An aspartate on one helix of the target, a DUF86 domain-containing protein from Leptospira, sat cupped by the backbone of a heavy-chain loop in the starting antibody Fv. Neither structures nor effects on binding were measured; both came from a model that predicts the complex and rates its interface.

Target sequence: MDNKVQYLNQIIEIIDTKVTTFKQNKSRMHTTNYTAEKQVLTRTIEDAIKLAEDIKPVPFSLISDLKALIKQL

Starting Fv: VH: QVQLVESGPGLVQPSQSLSITCTVSGFGLLLTFIHWVRQSPGKGLEWLGVIKANGNTAYNAAFISRLSITKDNSKSQVFFKMNSLQPNDTAVYYCDRRRYLPGDPDYWGQGTLVTVSA VL: DVLMTQSPLSLPVSLGDQASISCRSSQTLLHSDGNNYLEWYLQKPGQSPKLLIYKGSNRIYGVPDRFSGSGSGTDFTLKISRVEAEDLGVYYCFQALHTPLTFGGGTKLEIK

The two are predicted to dock like this:
């Protein structure tokens, strides 16, 4: 069992849920809270990208989609 | 608590369109692939298509002229539409969650039977 | 379309027996990345299919180690070292390399 893959799959689900909620709520957020939450999500996604780059073979499509998700924040 | 539930019409008249909604819970659709598969006595299991995390689709060439798969990430719903149904389209239709990285279990809905009357 | 041919179509066994199921594809499933894009599913009566094996030989998390997949290219085998009652049902192979993705016709594992 590859613990890295299992852990990354769990993080992906967390990112999916948190970004979904963020997108649904962002029109209601105070500007300061929006900026802080965006920074937290961006870091979380960047950490997931680093984990993915350590997987063999490297999952380039996942990395590409995670980078695109950051741009949508 | 990952769950997928297909909701479809049951009975369809020939030449009509089929619409099925796959409602998901316990996971989101932003970073998930949803495949559609049907199962019939005459043709067994047939892969119909996929909607990818980014919203792009790929379809089985045999169905591409009459099949459309879309989704609404915020509603946790995937929509399957197939036009011009005929009796040989009678099957159980499934939606199926797949991840980028395999190793964890797949999850399928229970399936919805669609019967096309003769 | 890639044709997936399974044999046998029906495999009667006694509990505790070893079972062996064959799958052949009309085109190679070995990708240039070194992986065979072949999967094995079990569909128990009244249930949806469940993935057991991916990339020819890798068990999905939670699948017992009595299940083993082997083979490469066009010839693949699923073995069950000690059949249990929960293993009964229809086994399908599936190729995930060539569009359209295609299933085998199934092998029914049943009690003698």
């Amino acid at each position: 069992m590859d613990n890295k893959v299992q852990y990354l799959n769990q993080i992906i689900e967390i990112i999916d849920t948190k970004v979904t909620t963020f997108k649904q709520n962002k029109s209601r957020m105070h500007t300061t809270n929006y900026t802080a939450e965006k920074q937290v999500l961006t870091r979380t996604i960047e950490d997931a990208i680093k984990l993915a780059e350590d997987i063999k073979p490297v999952p380039f499509s996942l990395i590409s989609d995670l980078k695109a998700l950051i741009k949508q924040l | 608590q990952v769950q997928l539930v297909e909701s479809g019409p049951g009975l369809v008249q020939p030449s009509q369109s089929l619409s099925i909604t796959c409602t998901v819970s316990g996971f989101g659709l932003l970073l998930t692939f949803i495949h559609w598969v049907r199962q019939s006595p005459g043709k067994g299991l047939e892969w119909l298509g996929v909607i990818k995390a980014n919203g792009n689709t790929a379809y089985n060439a045999a169905f591409i002229s009459r099949l459309s798969i879309t989704k609404d990430n915020s509603k946790s719903q995937v929509f399957f539409k197939m036009n011009s149904l005929q009796p040989n389209d009678t099957a159980v239709y499934y939606c199926d969650r797949r991840r980028y990285l395999p190793g964890d279990p797949d999850y399928w809905g229970q399936g919805t039977l669609v019967t096309v009357s003769a | 379309d890639v044709l997936m041919t399974q044999s046998p179509l029906s495999l009667p066994v006694s509990l505790g027996d070893q079972a062996s199921i064959s799958c052949r594809s009309s085109q190679t499933l070995l990708h240039s990345d070194g992986n065979n894009y072949l999967e094995w599913y079990l569909q128990k009566p009244g249930q949806s299919p469940k993935l057991l094996i991916y990339k020819g030989s890798n068990r999905i998390y939670g699948v017992p180690d009595r299940f083993s997949g082997s083979g490469s290219g066009t010839d693949f085998t699923l073995k069950i070292s000690r059949v249990e009652a929960e293993d009964l049902g229809v086994y399908y192979c599936f190729q995930a390399l060539h569009t359209p993705l295609t299933f085998g016709g199934g092998t029914k594992l049943e009690i003698k």

Numbering is sequential along each chain, with H: and L: marking the Fv's heavy and light chains and target residues left unprefixed. The aspartate, D16, accepted hydrogen bonds from the backbone of H:L29, H:L30 and H:L31 in CDR-H1. CDR-H3 lay against N9, E13 and a neighboring surface that included V5, L8, L62 and D65. Each round was compared with the parent, the best design so far, and its mutations were carried forward only if they improved on it.

Round 1 introduced H:Y100S/H:L101E into CDR-H3. The tyrosine had rested on S61, L62 and D65, hydrogen bonding to the last, while the leucine covered V5, L8, P59 and L62. Predicted affinity was far lower. The model could not place the variant with confidence. Losing an aromatic ring and putting a charge against nonpolar residues may both have contributed.

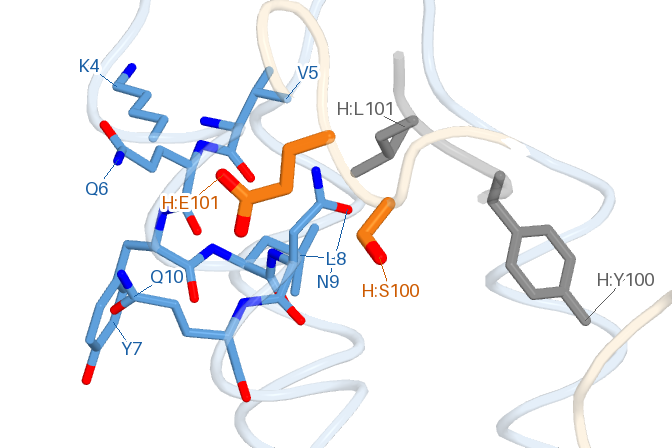
H:Y100S/H:L101E laid onto the parent's pose near V5, L8 and N9, with old side chains gray, new ones orange and target residues blue. The close-ups each come from a single predicted structure, whose polar contacts are dashed; the text follows the consensus of the predictions, so the two can differ.

In round 2, H:L31I altered the CDR-H1 leucine that lay among I12, I15, D16, L66 and L69. The calculation strongly disfavored it. Isoleucine kept the backbone bond to D16 but no longer packed against I15 or L66, and H:R99 let go of N9. Branching next to the backbone probably suited this hydrophobic patch less well than leucine's more distant fork.

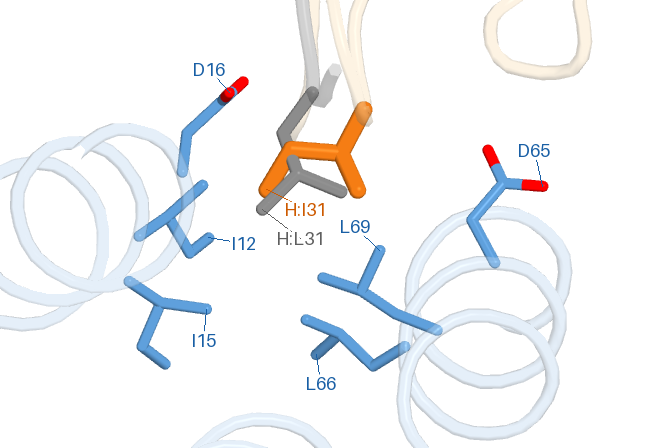
H:L31I with I12, I15, D16, L66 and L69.

Round 3 tested H:L101S at the leucine that covered V5, L8, P59 and L62 and bonded to N9 through its backbone. The variant was expected to be a much weaker binder. Serine only grazed V5 and N9, and the salt bridge from H:R97 to E13 disappeared. A small polar side chain evidently could not cover this nonpolar surface.

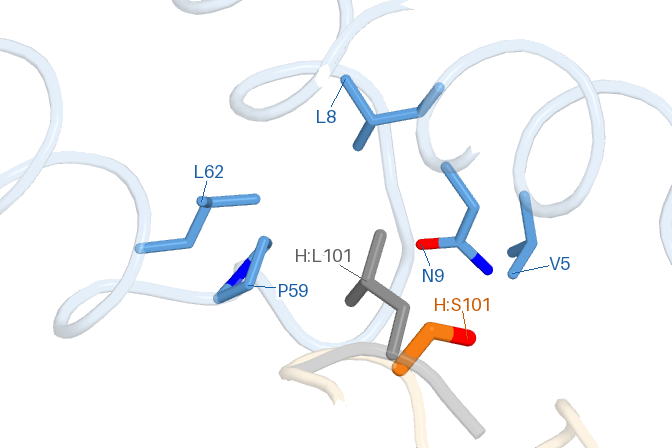
H:L101S with V5, L8, N9, P59 and L62.

Round 4 combined H:G28A/H:L30R in CDR-H1, where the glycine had brushed D16 and the leucine had leaned on V19 and T20. Predicted affinity fell sharply. No reliable pose emerged, so a stiffer loop could not be distinguished from a charge poorly matched to V19 as the cause.

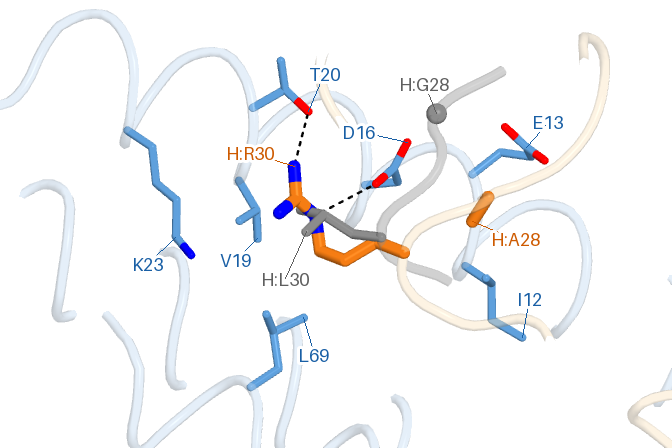
H:G28A/H:L30R near D16, V19 and T20.

H:L30N/H:Y100A, in round 5, replaced the leucine on V19 and T20 and the tyrosine on S61, L62 and D65. The pair was heavily disfavored by the calculation. Its placement on the target was uncertain, plausibly because both loops gave up nonpolar surface at once.

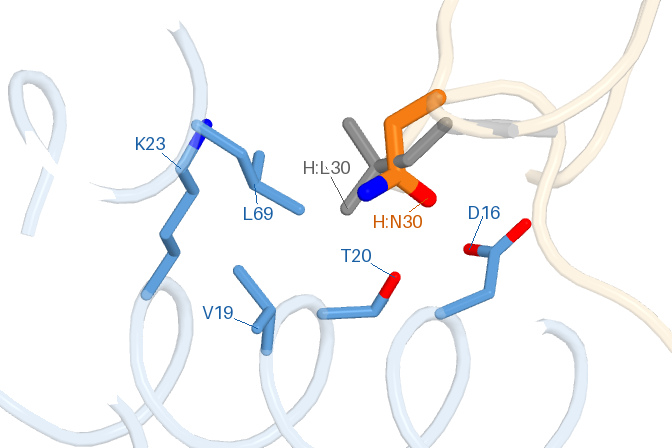
H:L30N laid onto the parent's pose near D16, V19 and T20.

Round 6 made H:R99Y in CDR-H3. The arginine had formed a salt bridge with E13, lain along N9 and hydrogen bonded to that residue's backbone. A much weaker binder was predicted. Tyrosine found no stable contact, and H:L31 slipped off I15. A rigid, neutral ring presumably could not replace arginine's reach and charged hydrogen-bonding tip.

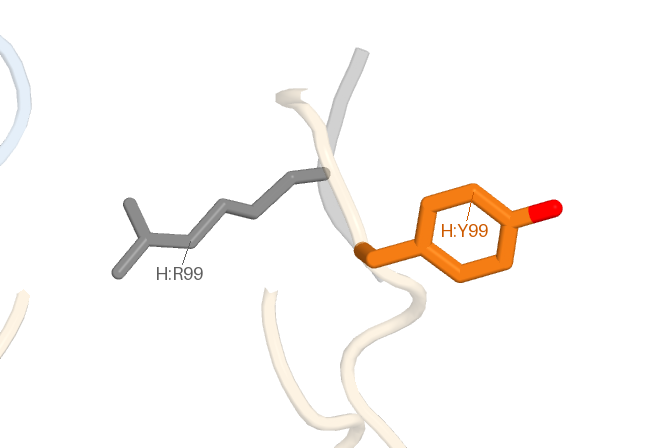
H:R99Y with the parent laid onto the new pose and no target residue close enough to be drawn.

In round 7, H:L29G removed a side chain from a CDR-H1 residue that engaged D16 through its backbone alone. Predicted affinity dropped steeply. The bond to D16 survived, and the contacts did not account for the loss. The leucine may have helped hold the loop in shape.

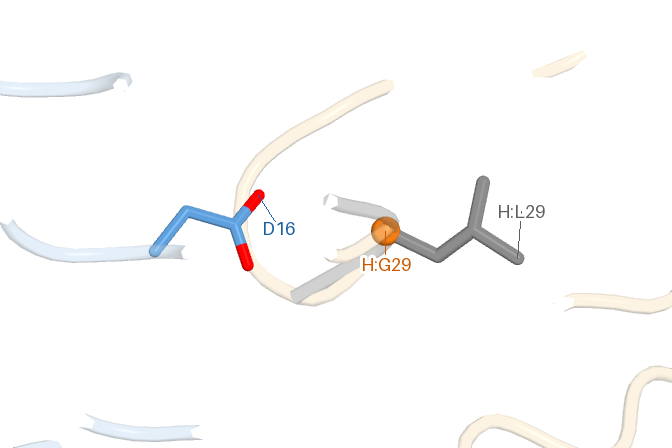
H:L29G beside D16.

Round 8 brought H:L30T/H:Y100G, again replacing the residues that rested on V19 and T20 and on S61, L62 and D65. The calculation disfavored the variant by a wide margin. Threonine added a hydrogen bond to D16 and touched L69 but left V19 and T20, while glycine merely skimmed P59. Both H:R99 and H:L101 lost their hydrogen bonds to N9. The new polar contact apparently did not offset these losses.

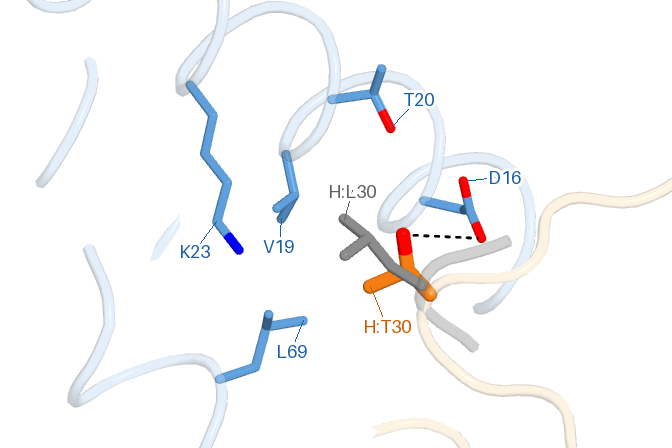
H:L30T with D16, V19, T20 and L69.

Round 9 placed H:T32P in CDR-H1, at a threonine in only glancing contact with D16. The variant was expected to be a weaker binder. Proline made equally little contact, but H:L30 lost T20 and H:L31 lost its packing on I15 and D16. The constrained proline backbone likely displaced the preceding leucines.

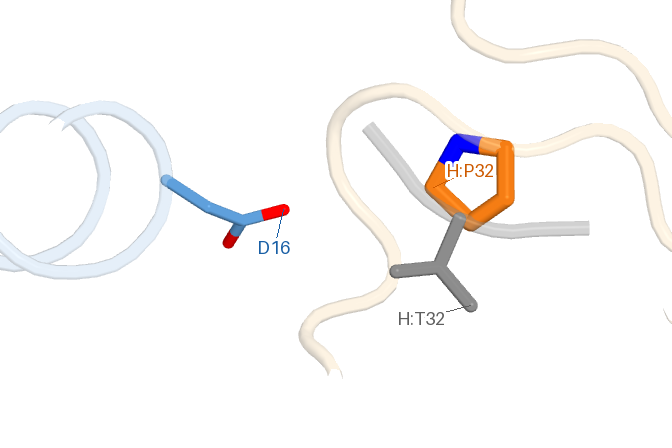
H:T32P beside D16.

Round 10 paired H:G28A/H:L30V, changing the glycine near D16 and the leucine on V19 and T20. Predicted affinity was much lower. The complex could not be modelled with confidence. Keeping H:30 hydrophobic was thus insufficient in this combination, although either mutation could have been responsible.

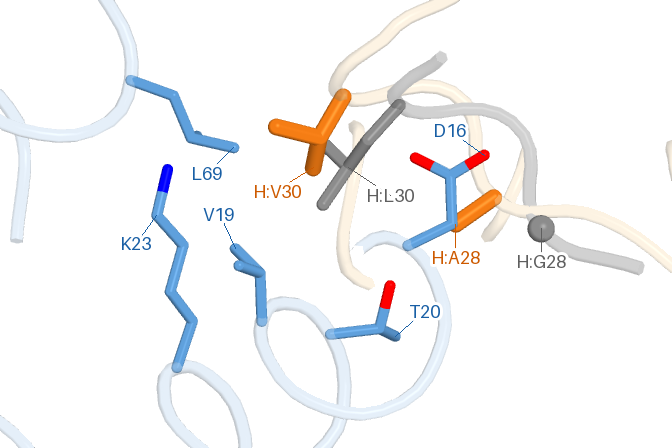
H:G28A/H:L30V near D16, V19 and T20.

In round 11, H:L29R put a long, charged side chain on the residue whose backbone bonded to D16. It was strongly disfavored by the calculation. That bond persisted, but arginine formed no salt bridge, and the neighboring leucines lost T20 and I15. Together with H:L29G, this suggested a structural role for H:L29.

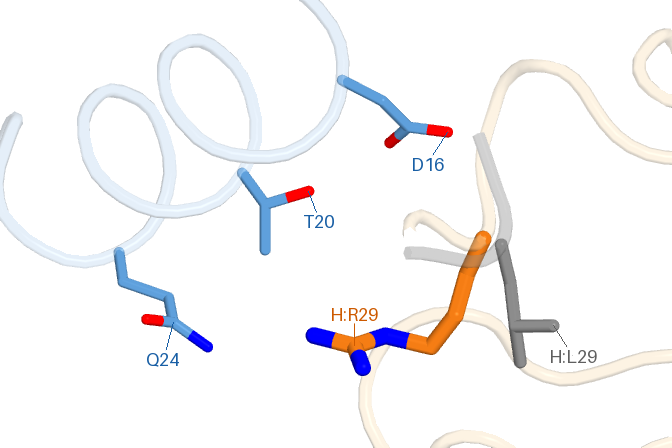
H:L29R with D16, T20 and Q24.

Round 12 introduced H:N54M/H:L101R. The CDR-H2 asparagine had been at the fringe of D65, and the leucine had covered V5, L8, P59 and L62. The model predicted a far weaker binder. Methionine settled on D65, while arginine abandoned the leucine's patch for I12 and a salt bridge with E13. The Fv shifted, and H:L29 lost its bond to D16. The new contacts seemed a poor exchange for the original fit.

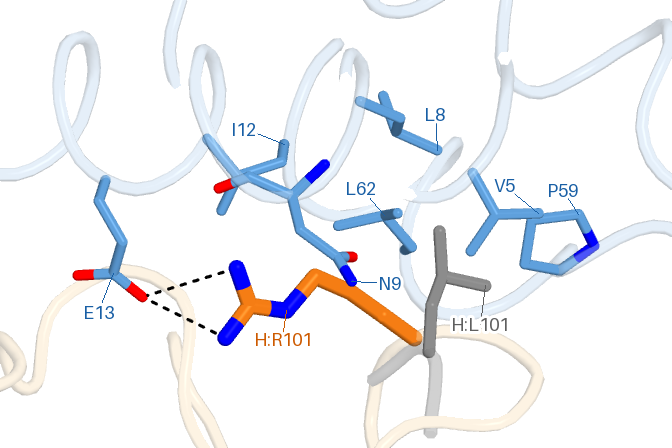
H:L101R with V5, L8, I12, E13, P59 and L62.

Round 13 isolated H:G28A, at the glycine that just brushed D16. Predicted affinity was lower. Alanine packed against D16 and H:T32 gained a hydrogen bond to it, but the bond from H:L29 to D16 and the salt bridge from H:R97 to E13 were lost. Even a methyl group appeared to rearrange the loop. The milder penalty implied that the H:30 mutations had added to the losses in rounds 4 and 10.

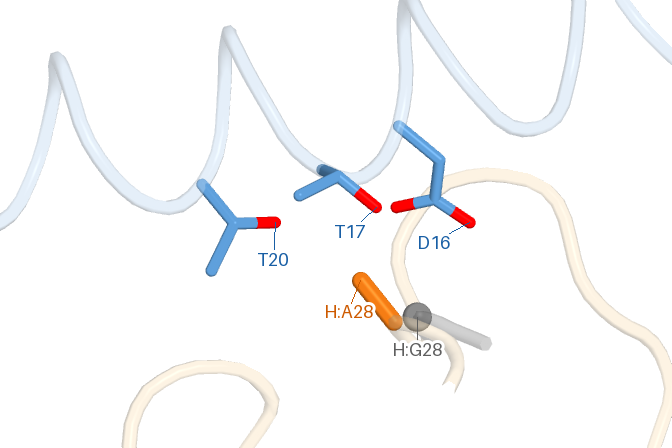
H:G28A with D16, T17 and T20.

Round 14 tried H:L30R/H:Y100W at the leucine on V19 and T20 and the tyrosine hydrogen bonded to D65. The calculation weighed heavily against the pair. It gave no dependable pose, and with arginine also present, tolerance for a larger ring at H:100 remained unresolved.

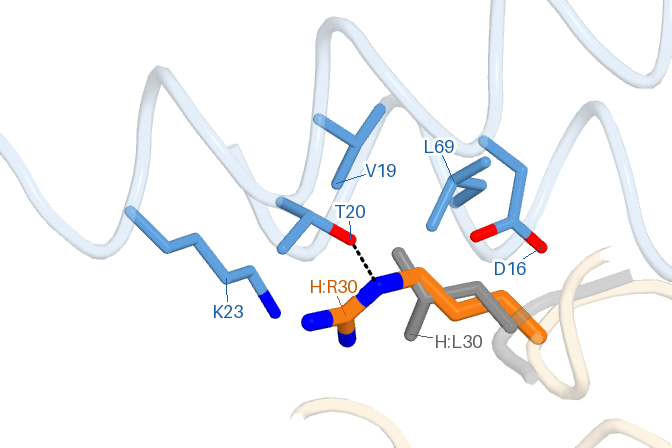
H:L30R near D16, V19 and T20.

In round 15, H:R99N/H:L101V shortened both the arginine on N9 and E13 and the leucine on V5, L8, P59 and L62. The variant was expected to bind far more weakly. Asparagine hardly reached N9, and valine packed on V5, L8 and N9 but not P59 or L62. Both side chains were probably too short, though their effects were not separated.

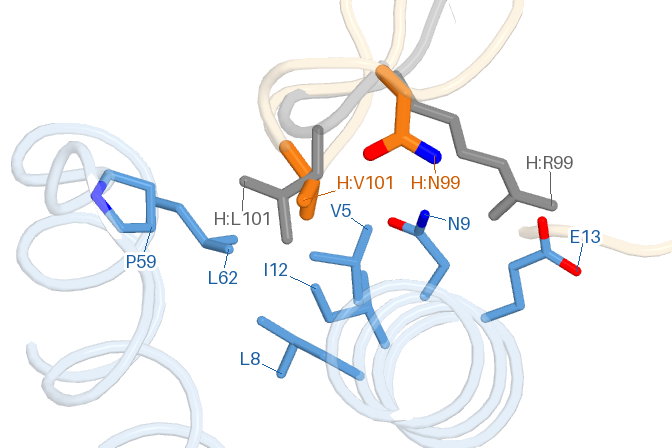
H:R99N/H:L101V with V5, L8, N9, E13, P59 and L62.

Round 16 made H:L31V at the leucine among I12, I15, D16, L66 and L69. Predicted affinity declined greatly. Valine retained only I12, and the backbone bond to D16 was gone. As with isoleucine, a β-branched residue seemed unable to match leucine's reach into the patch.

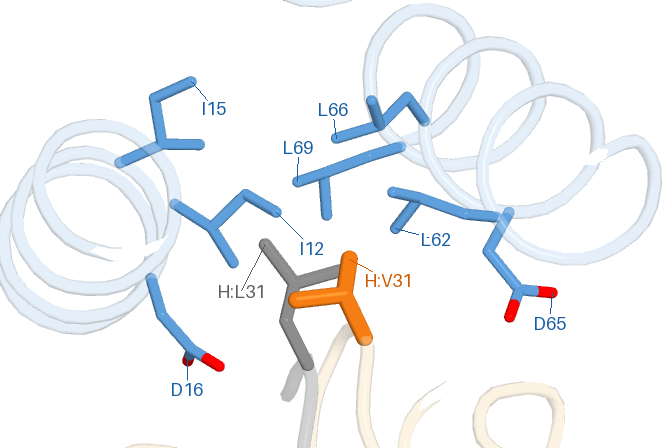
H:L31V with I12, I15, D16, L66 and L69.

Round 17 introduced L:A96T in CDR-L3, where the alanine had no lasting contact with the target. The calculation favored it, and the variant became the parent. Threonine made no stable target contact either, leaving the gain unexplained by the interface; an indirect effect within the Fv was possible.

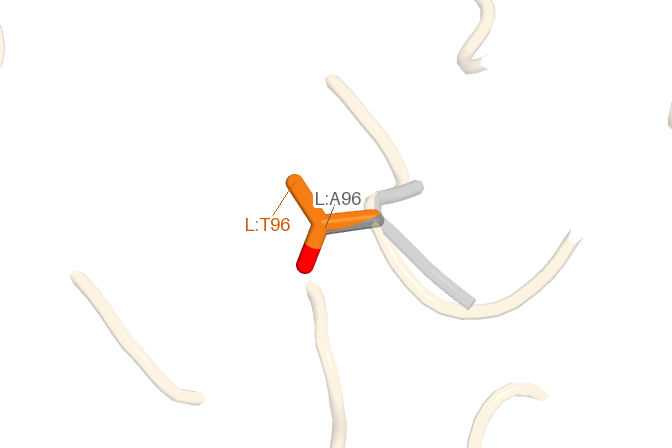
L:A96T, with no target residue close enough to be drawn.

Round 18 added H:K52E/H:G103Q to that parent, at CDR-H2 and CDR-H3 positions that had not engaged the target. Predicted affinity was higher, and both mutations were kept. Glutamine packed on V5 and hydrogen bonded to the backbone of D2, while glutamate stayed out of contact. H:L30 traded its packing on T20 for D16, and H:L101 lost L62. Extending the interface toward the target's N-terminus may have helped, but neither mutation was tested alone.

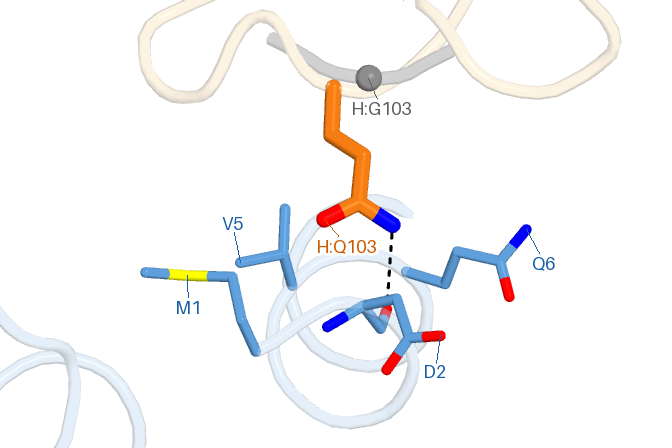
H:G103Q with M1, D2, V5 and Q6.

The best design overall carried H:K52E/H:G103Q/L:A96T. Its interface was modelled with confidence, and its predicted affinity was far higher than that of the starting Fv.

Final Fv: VH: QVQLVESGPGLVQPSQSLSITCTVSGFGLLLTFIHWVRQSPGKGLEWLGVIEANGNTAYNAAFISRLSITKDNSKSQVFFKMNSLQPNDTAVYYCDRRRYLPQDPDYWGQGTLVTVSA VL: DVLMTQSPLSLPVSLGDQASISCRSSQTLLHSDGNNYLEWYLQKPGQSPKLLIYKGSNRIYGVPDRFSGSGSGTDFTLKISRVEAEDLGVYYCFQTLHTPLTFGGGTKLEIK

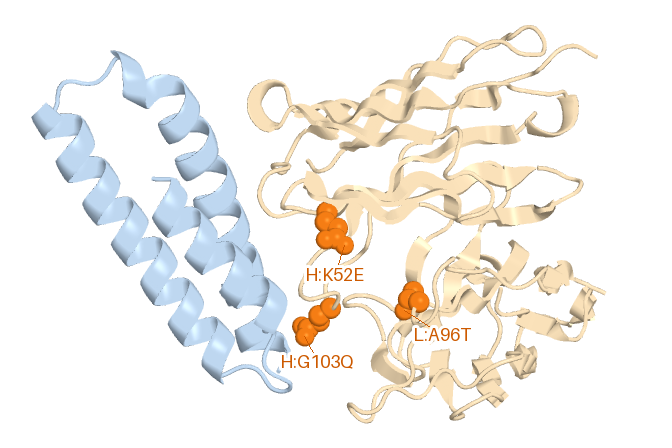
The final complex, with the target pale blue, the Fv pale orange and side chains that differ from the start as orange spheres.

Overall, the predictions favored a CDR-H1 that offered backbone hydrogen bonds to D16, with leucine at H:31 to cover I12, I15, L66 and L69. Glycine at H:28, leucine at H:29 and threonine at H:32 were preferred, probably for loop shape. In CDR-H3, the model favored leucine at H:101 over V5, L8 and P59, and arginine at H:99, which still held N9 in the final complex although the salt bridges to E13 were no longer evident. Leucine at H:30 against V19 and tyrosine at H:100 against S61, L62 and D65 also appeared worth keeping, but were only ever mutated in pairs.

Changes to avoid, according to the calculation, were β-branching at H:31, small or charged side chains at H:101, and tampering with the loop around D16. The predicted gains came from positions that had not previously engaged the target, in a design that preserved the hydrophobic core and reached D2 and V5 with a long, neutral, polar side chain at H:103.